The surface covered here is a patch of helices, edged by a short strand and loops, on a phosphoribosyltransferase from the Patescibacteria group. The binder is a nanobody, with binding loops CDR1, CDR2 and CDR3. Every structure and verdict below comes from computation, not measurement.

Target: MQEAAQELVRKLRRYKSKKLQIVAIVPGGVPVAKEIADALGAQLDVVITKPLNISDDGGLGQIGAVAEGEVRVVDEFAMEIAQVPWELIEHAAFESEQEVKNEILKYREGRSLDVKDKNVVVVADGVSSEAVVLAAVEAVRRLGAKKVILASPVCALSIAEDIIGEVDEAVFLATPFDLGEARLWYKKYEDVADKKVQSILRGGKREPSKASKHQKTF

Starting nanobody: QVQLVESGGGSVQAGGSLRLSCAASGYVPILGYMGWFRQAPGKEREGVAALNTRDGKTYYADSVKGRFTVSLDNAKNTVYLQMNSLKPEDTALYYCAARNPAAVIQSALPSEYYWGQGTQVTVSA

The predicted pose of the binder on its target:
Amino acid sequence: MQEAAQELVRKLRRYKSKKLQIVAIVPGGVPVAKEIADALGAQLDVVITKPLNISDDGGLGQIGAVAEGEVRVVDEFAMEIAQVPWELIEHAAFESEQEVKNEILKYREGRSLDVKDKNVVVVADGVSSEAVVLAAVEAVRRLGAKKVILASPVCALSIAEDIIGEVDEAVFLATPFDLGEARLWYKKYEDVADKKVQSILRGGKREPSKASKHQKTF
Amino acid sequence: QVQLVESGGGSVQAGGSLRLSCAASGYVPILGYMGWFRQAPGKEREGVAALNTRDGKTYYADSVKGRFTVSLDNAKNTVYLQMNSLKPEDTALYYCAARNPAAVIQSALPSEYYWGQGTQVTVSA
Repeated sequence: MQEAAQELVRKLRRYKSKKLQIVAIVPGGVPVAKEIADALGAQLDVVITKPLNISDDGGLGQIGAVAEGEVRVVDEFAMEIAQVPWELIEHAAFESEQEVKNEILKYREGRSLDVKDKNVVVVADGVSSEAVVLAAVEAVRRLGAKKVILASPVCALSIAEDIIGEVDEAVFLATPFDLGEARLWYKKYEDVADKKVQSILRGGKREPSKASKHQKTF
Repeated sequence: QVQLVESGGGSVQAGGSLRLSCAASGYVPILGYMGWFRQAPGKEREGVAALNTRDGKTYYADSVKGRFTVSLDNAKNTVYLQMNSLKPEDTALYYCAARNPAAVIQSALPSEYYWGQGTQVTVSA
């Protein structure tokens, strides 16, 4: 994780400025985003997104994503084919949007995300859901971001090609072609990030001990 | 530039089977979905079946569930629609379709599909 963040910093150094804002996609993007923000002397904040899921025995699973700012991203092709009732999609979106409101309180204590007229680096720990990333990017655009740069250690090649046209710039360290390899990368990053997110967002509560300081001298 | 070519249409008695094929040329890994629509005379085009080419997940209209199966042959860049237990109501012009990207910001942009020319399926009572 820390090596990935340092390589991303090298690729992002040209954006170092007073108008740079680092915004993590919660929860997984926060550890990587913290490293980037520290290295570039930029402020760190979060953008709240949730998968849009329809849970049934049919296994539709994730059909999109929602984000703060009333952003909804829907997999329209699949929903059109399966003839999913609009009311079901609307209900699922409403439920996910309630979770977004709860997480704004949890991670930002209700504060607004301030990105107006800034160059925004949106950070994921790995792009495994195109919909989640698109929702996050749209959310910061609706809040008035000047430029939106997407940064992630890993993004499957096919997803990367979709996303390049939706952001001002994309910075990835790896774009695996094989779906199996990409899934292993995504799972590795997601699992680690969950354990650390609360600690990093509440970083002022517990100062590093001597043991923690020795670990950081690596 | 994606090109889609359908084959396998024809006439069959009710209860019979047909297998449609859709060969894709171009850069297949960037296609998010491949699938099938159909249009009967005087009716709107409707979805039939689709496959997410990135994870293999399949989707079906309720009217064809259990009777139709969509599958992908990566080596041939070909999507198949196996149609069993055919009914006269399945009579339609069947179109192969593809889409990339897979997800769309709702109400942000019009959907853009790649379409084949269509292949006729006729099911006699």

Residues are numbered sequentially along each chain, without an antibody numbering scheme. Substitutions are always in the binder, and each trial is compared with the baseline, the best design so far.

## Trial 1: Position 104

Is the nanobody a better binder with Val104 to Asn, in CDR3? The starting design has no reliable placement on the target, so the valine has no known partners.

No, it is predicted to be a poorer one. The variant cannot be placed either, leaving no contacts to explain the drop.

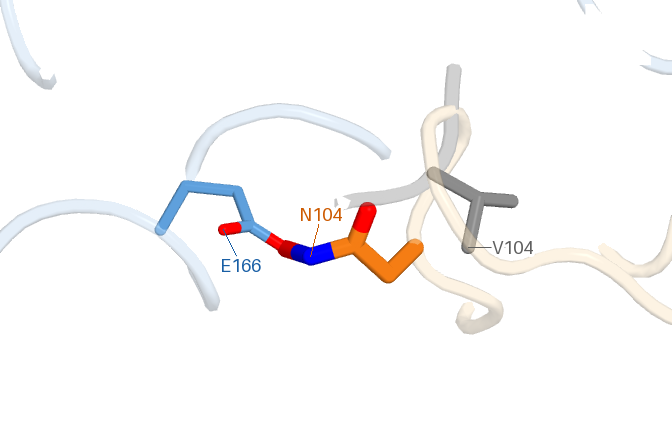
Val104 to Asn near target Glu166, with the old binder laid onto the new pose, the old side chain gray, the new one orange and target residues blue. Throughout, dashed lines are the polar contacts of just the one model drawn; the description keeps to bonds found in a majority of the models.

## Trial 2: Position 112

How would the binder fare with Glu112 to Lys? This reverses a CDR3 charge whose contacts are unknown.

Likely worse than the baseline. The pose remains uncertain, so the cause is unclear.

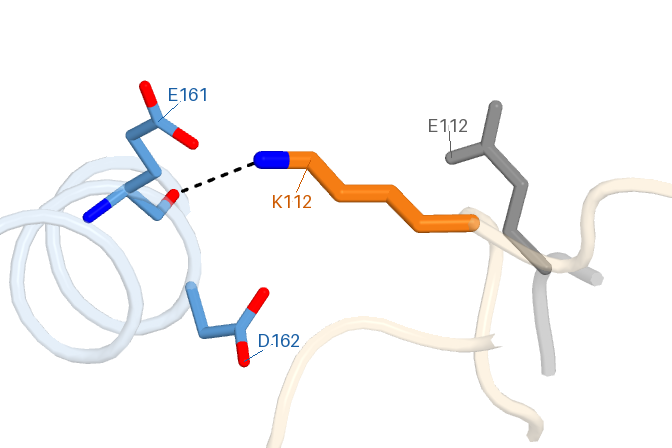
Glu112 to Lys near target Glu161 and Asp162, with the old binder laid onto the new pose.

## Trial 3: Positions 54, 97 and 111

Do Arg54 to Ser in CDR2, plus Ala97 to Phe and Ser111 to Asn in CDR3, make a better binder? None of these residues has an established partner.

No, the prediction is a worse one. There is still no dependable pose to interpret, and the starting design stays the baseline.

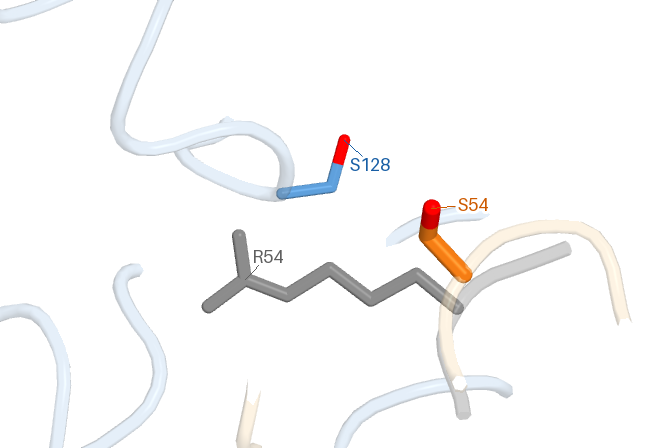
Arg54 to Ser near target Ser128, with the old binder laid onto the new pose.

## Trial 4: Positions 99, 104 and 108

Should we worry about combining Arg99 to Gln, Val104 to Asn and Ala108 to Arg? All lie in CDR3, with no known contacts.

No, they are predicted to enhance binding, and they become the baseline. A credible pose appears: Gln99 rests against the target's Phe77, Asn104 hydrogen-bonds to the backbone of target Val74, and Arg108 forms a salt bridge with target Glu166. Asn104 did worse alone, so any benefit from it seems to depend on its companions.

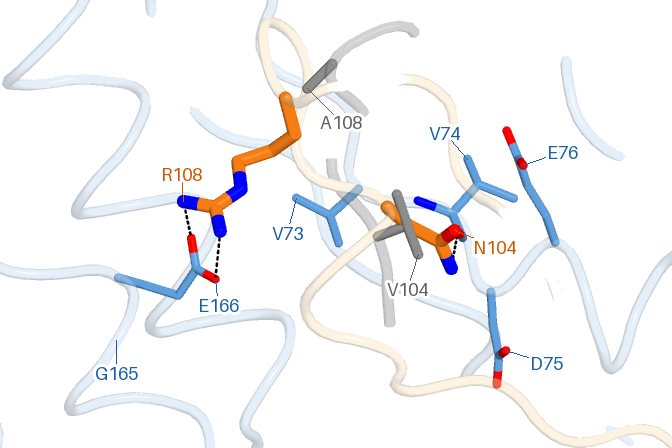
Val104 to Asn and Ala108 to Arg, with target Val74, Glu76 and Glu166.

## Trial 5: Position 113

Is the Tyr113 to Arg version a better binder? This CDR3 tyrosine lies against the target's Phe77 and Glu80, hydrogen-bonding to the latter.

Yes, it is predicted to be better, and it is carried forward. Arginine still touches Phe77 and forms a salt bridge with Glu80, so it probably suits this spot by offering both a long stem and a complementary charge. Elsewhere, binder Ile105 shifts from target Leu134 to Glu138, and binder Gln106 settles against target Arg72, bonding backbone to backbone.

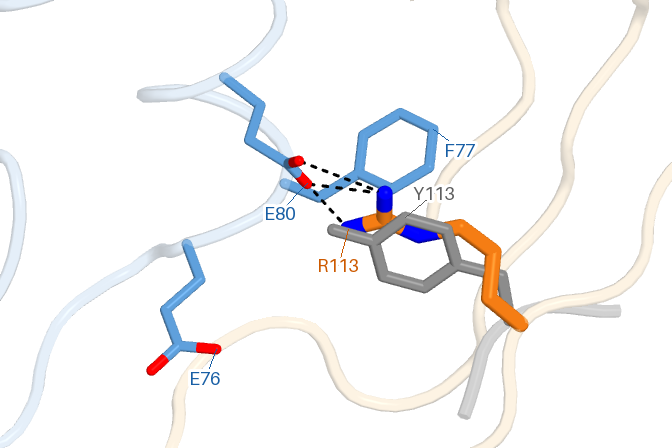
Tyr113 to Arg, with target Glu76, Phe77 and Glu80.

## Trial 6: Positions 33, 99 and 104

How would the binder fare with Tyr33 to Trp, Gln99 to Trp and Asn104 to Val? Tyr33, in CDR1, hydrogen-bonds to the target's Asp75 and touches Phe77 and Ala78. Gln99 also meets Phe77, while Asn104 bonds to target Val74 and Glu76.

Likely far worse, with no reliable pose left, so the baseline stands. Two tryptophans may crowd Phe77, and valine's side chain cannot hydrogen-bond to Glu76, but these effects cannot be separated.

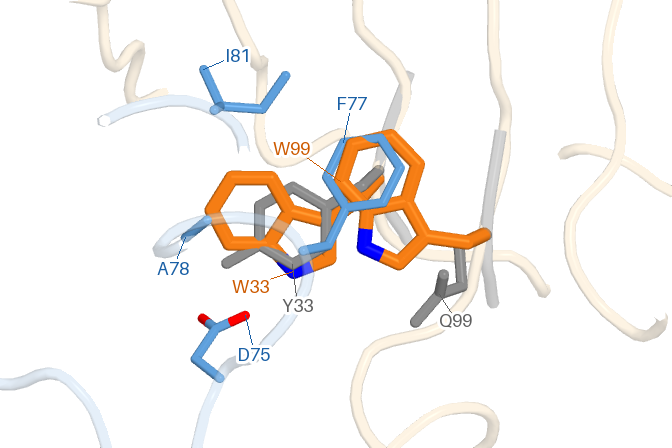
Tyr33 to Trp and Gln99 to Trp, laid onto the earlier pose beside target Asp75, Phe77, Ala78 and Ile81.

## Trial 7: Positions 33, 59 and 97

Do Tyr33 to Phe, Tyr59 to Trp and Ala97 to Asp improve the binder? Tyr33 bonds to target Asp75, Tyr59 in CDR2 lies across the target's Leu60, Ala78 and Ile81, and Ala97 touches its Phe77.

No, predicted binding is much worse, and the pose becomes uncertain. The set is dropped. Pressing a charged aspartate against an aromatic ring is a plausible cost, though the other substitutions could also contribute.

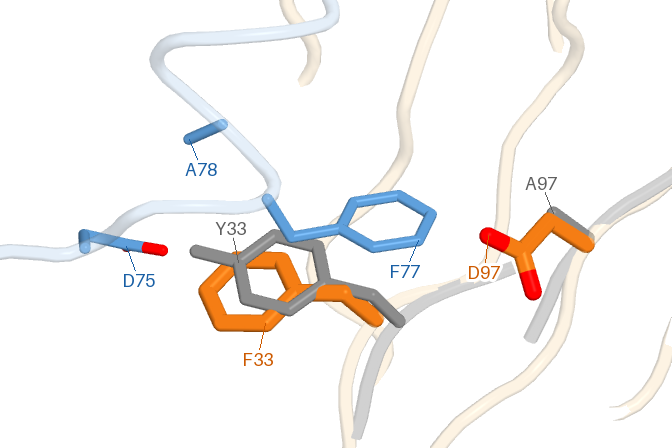
Tyr33 to Phe and Ala97 to Asp, laid onto the earlier pose beside target Asp75, Phe77 and Ala78.

## Trial 8: Position 57

Should we worry that Lys57 to Val might wreck binding? This CDR2 lysine hydrogen-bonds to the backbone of the target's Leu60.

Yes, binding is predicted to worsen sharply, so lysine stays. This substitution alone leaves the binder without a convincing pose. Valine is short and has no side-chain donor, so the lost bond is a likely cause, although its branched shape could also disturb the loop.

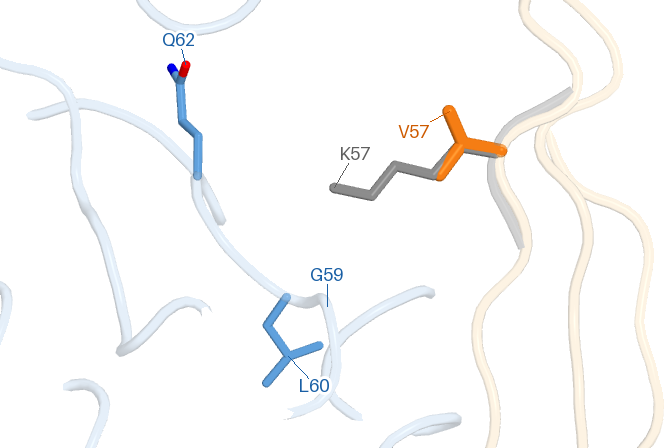
Lys57 to Val, laid onto the earlier pose beside target Gly59, Leu60 and Gln62.

## Trial 9: Position 54

Is the binder better with Arg54 to Lys? The arginine leans on the target's Ser158 and makes a salt bridge with Asp162.

Yes, it is predicted to be better, and lysine joins the baseline. It keeps both interactions and adds a hydrogen bond to the backbone of Ser158. Its smaller charged tip may fit this particular pose more easily.

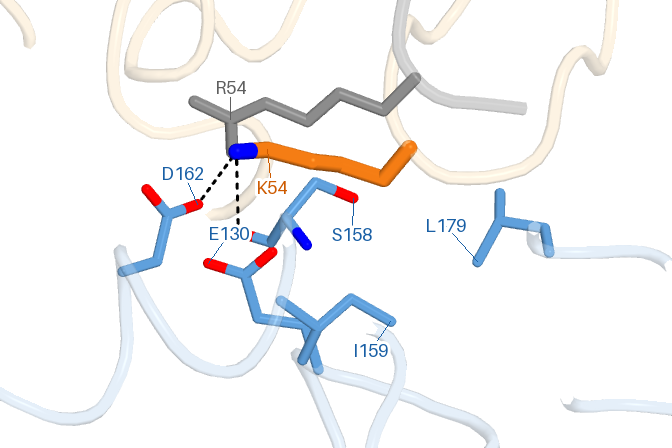
Arg54 to Lys, with target Glu130, Ser158 and Asp162.

## Trial 10: Positions 54, 55 and 113

How would the binder fare with Lys54 to Gln, Asp55 to Glu and Arg113 to Tyr? Lys54 pairs with the target's Asp162 and Arg113 with its Glu80, while Asp55 only grazes target Leu179.

Likely far worse, with no trustworthy pose, so nothing is kept. Losing the positive partners of those acidic residues is the probable reason, though each substitution's share is unknown.

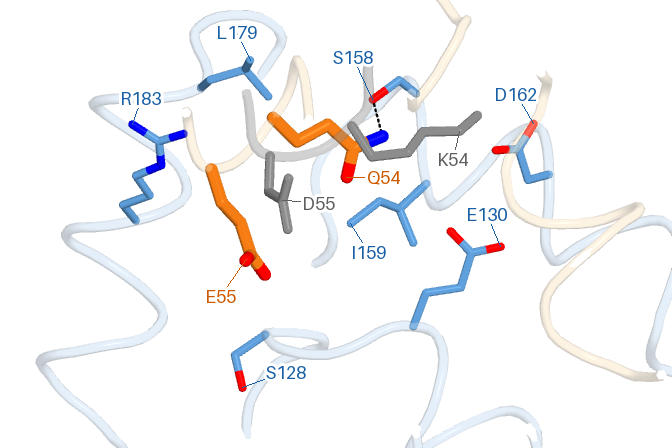
Lys54 to Gln and Asp55 to Glu, with target Ser158, Asp162 and Leu179.

## Trial 11: Positions 56, 59 and 104

Do Gly56 to Pro, Tyr59 to Asp and Asn104 to Ile make a better binder? Gly56 has no lasting target contact, Tyr59 covers target Leu60, Ala78 and Ile81, and Asn104 pairs its backbone with target Val74.

No, they are predicted to make a much worse one that cannot be reliably placed, and the baseline holds. Aspartate suits a nonpolar patch poorly, proline may distort CDR2, and isoleucine may unsettle the backbone pairing. Any of these could be responsible.

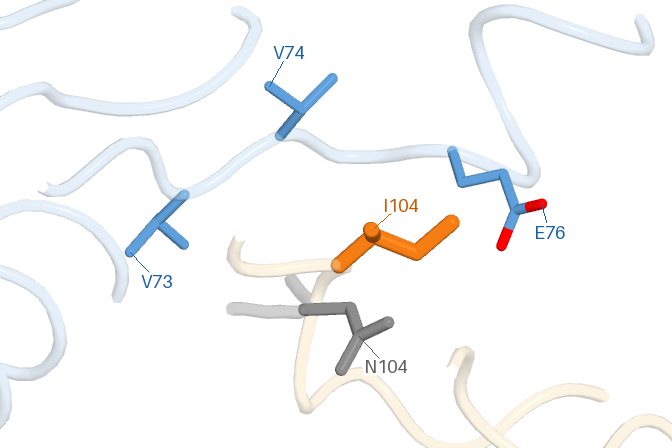
Asn104 to Ile, with target Val73, Val74 and Glu76.

## Trial 12: Positions 55, 97 and 99

Are Asp55 to Asn, Ala97 to Gly and Gln99 to Trp cause for worry? Asp55 brushes the target's Leu179, and Ala97 and Gln99 both sit against its Phe77.

Yes, predicted binding falls steeply and the pose is no longer dependable, so the set is discarded. Removing a methyl group and adding a bulky ring may spoil the fit around Phe77. Trp99 also featured in trial 6, which makes it suspect, but neither trial isolates it.

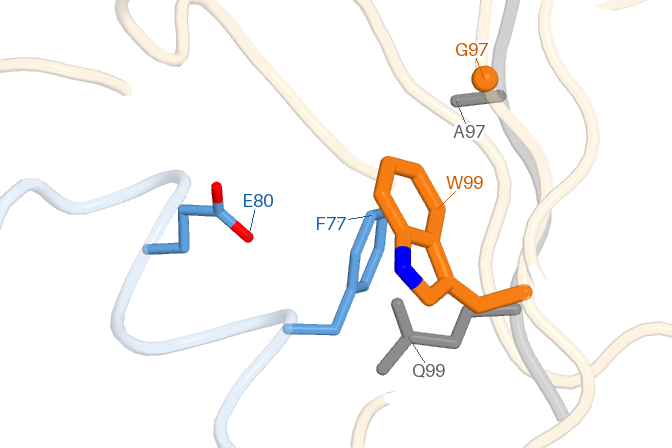
Gln99 to Trp and Ala97 to Gly, with target Phe77 and Glu80.

## Trial 13: Positions 101 to 103

Is the binder better with Pro101 to Arg, Ala102 to Ser and Ala103 to Leu? These CDR3 residues only skim the target: Pro101 at Glu130, Ala102 at Asp75, and Ala103 at Val73, Val74, Asp75, Ala131 and Leu134.

Yes, it is predicted to be better, and all three carry forward. Arg101 makes a salt bridge with target Glu166, Leu103 nestles among target Val73, Asp75, Glu130, Ala131 and Leu134, and Ser102 stays peripheral. The backbone of binder Gln106 gains a bond to target Arg142, while Lys54 loses its bond to target Ser158 and Tyr33 leaves target Ala78. Filling space and pairing charges may both help.

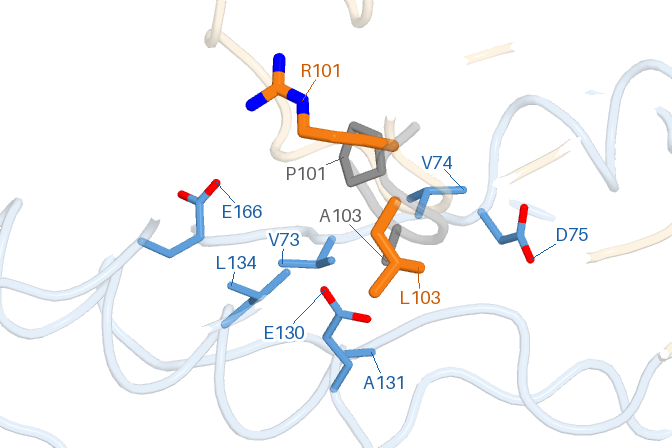
Ala103 to Leu and Pro101 to Arg, with target Val73, Ala131, Leu134 and Glu166.

## Trial 14: Positions 33 and 107

How would the binder fare with Tyr33 to Met and Ser107 to Gly? Tyr33 bonds to the target's Asp75 and touches Phe77, while Ser107, in CDR3, just reaches target Arg142.

Likely better, and this becomes the baseline. Met33 gives up Asp75 but rests on both Phe77 and Ala78, suggesting that a flexible nonpolar chain can replace the bonded ring. Gly107 has no steady contact, but could help by easing the loop's shape.

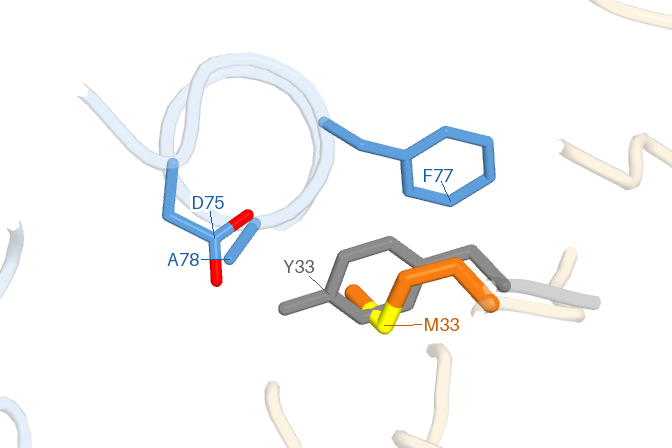
Tyr33 to Met, with target Asp75, Phe77 and Ala78.

## Trial 15: Positions 33 and 112

Do Met33 to Tyr and Glu112 to Lys improve the binder? Met33 lies on the target's Phe77 and Ala78, and Glu112 has no consistent partner.

No, predicted binding is worse, and neither is kept. Tyrosine regains Asp75 but loses Ala78, and binder Asn104 loses its bond to target Glu76. That fits a preference for methionine. However, Lys112, which makes no steady contact, also did worse alone in trial 2 and may share the blame.

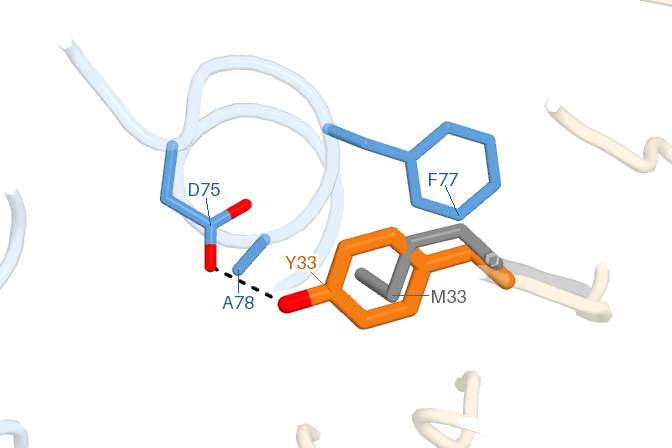
Met33 to Tyr, with target Asp75, Phe77 and Ala78.

## Trial 16: Positions 28 and 54

Should we worry about Val28 to Thr and Lys54 to Arg? Val28, in CDR1, has no stable target contact, while Lys54 touches the target's Ser158 and pairs with Asp162.

No, predicted binding is about the same, and the baseline stays. Thr28 finds no partner, and Arg54 matches lysine's contacts. Lysine's earlier advantage may have faded with its extra hydrogen bond in trial 13.

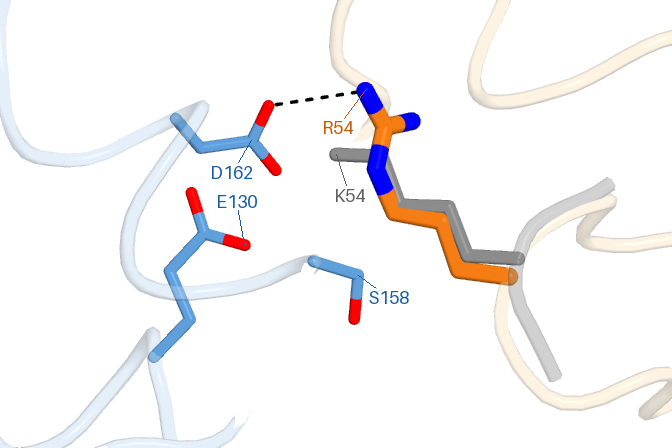
Lys54 to Arg, with target Glu130, Ser158 and Asp162.

## What this target wants

The best design comes from trial 14. It has a confidently modelled interface and is predicted to bind far better than the start.

Final nanobody: QVQLVESGGGSVQAGGSLRLSCAASGYVPILGMMGWFRQAPGKEREGVAALNTKDGKTYYADSVKGRFTVSLDNAKNTVYLQMNSLKPEDTALYYCAAQNRSLNIQGRLPSERYWGQGTQVTVSA

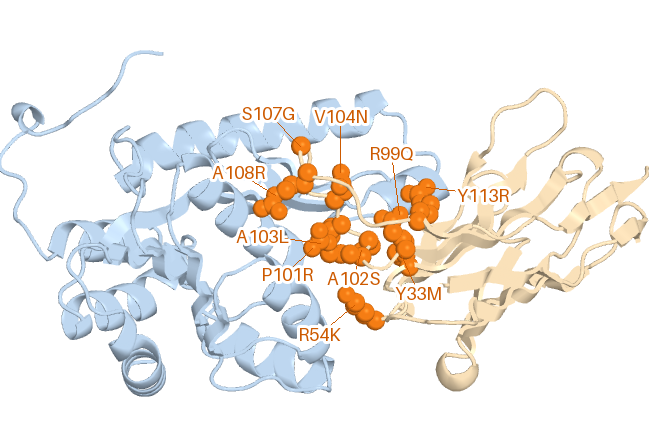
The final complex, with the target pale blue, the binder pale orange and side chains that differ from the start as orange spheres.

The predictions favor a close, largely nonpolar fit around the target's Phe77, Ala78 and Ile81. Binder Met33, Tyr59, Ala97 and Gln99 supply it, together with Ala50 and the framework's Phe37. Nearby, a leucine-sized side chain at binder position 103 suits the patch formed by target Val73, Ala131 and Leu134.

They also favor positive charges facing the target's acidic residues: Arg113 for Glu80, Lys or Arg at 54 for Asp162, Arg101 for Glu166, and Arg108 for Glu138 and Glu166, even with target Arg141 close by. Hydrogen bonds to the target's backbone complete the interface, from Lys57 to Leu60, Asn104 to Val74 and Gln106 to Arg72.

The clearest thing to avoid is valine in place of Lys57. Lysine at 112 also fares poorly, so positive charge is not favored everywhere. With less certainty, since they were tested only in combinations, the predictions disfavor tryptophan around Phe77, aspartate at 59 or 97, and removing the charges that meet Asp162 and Glu80.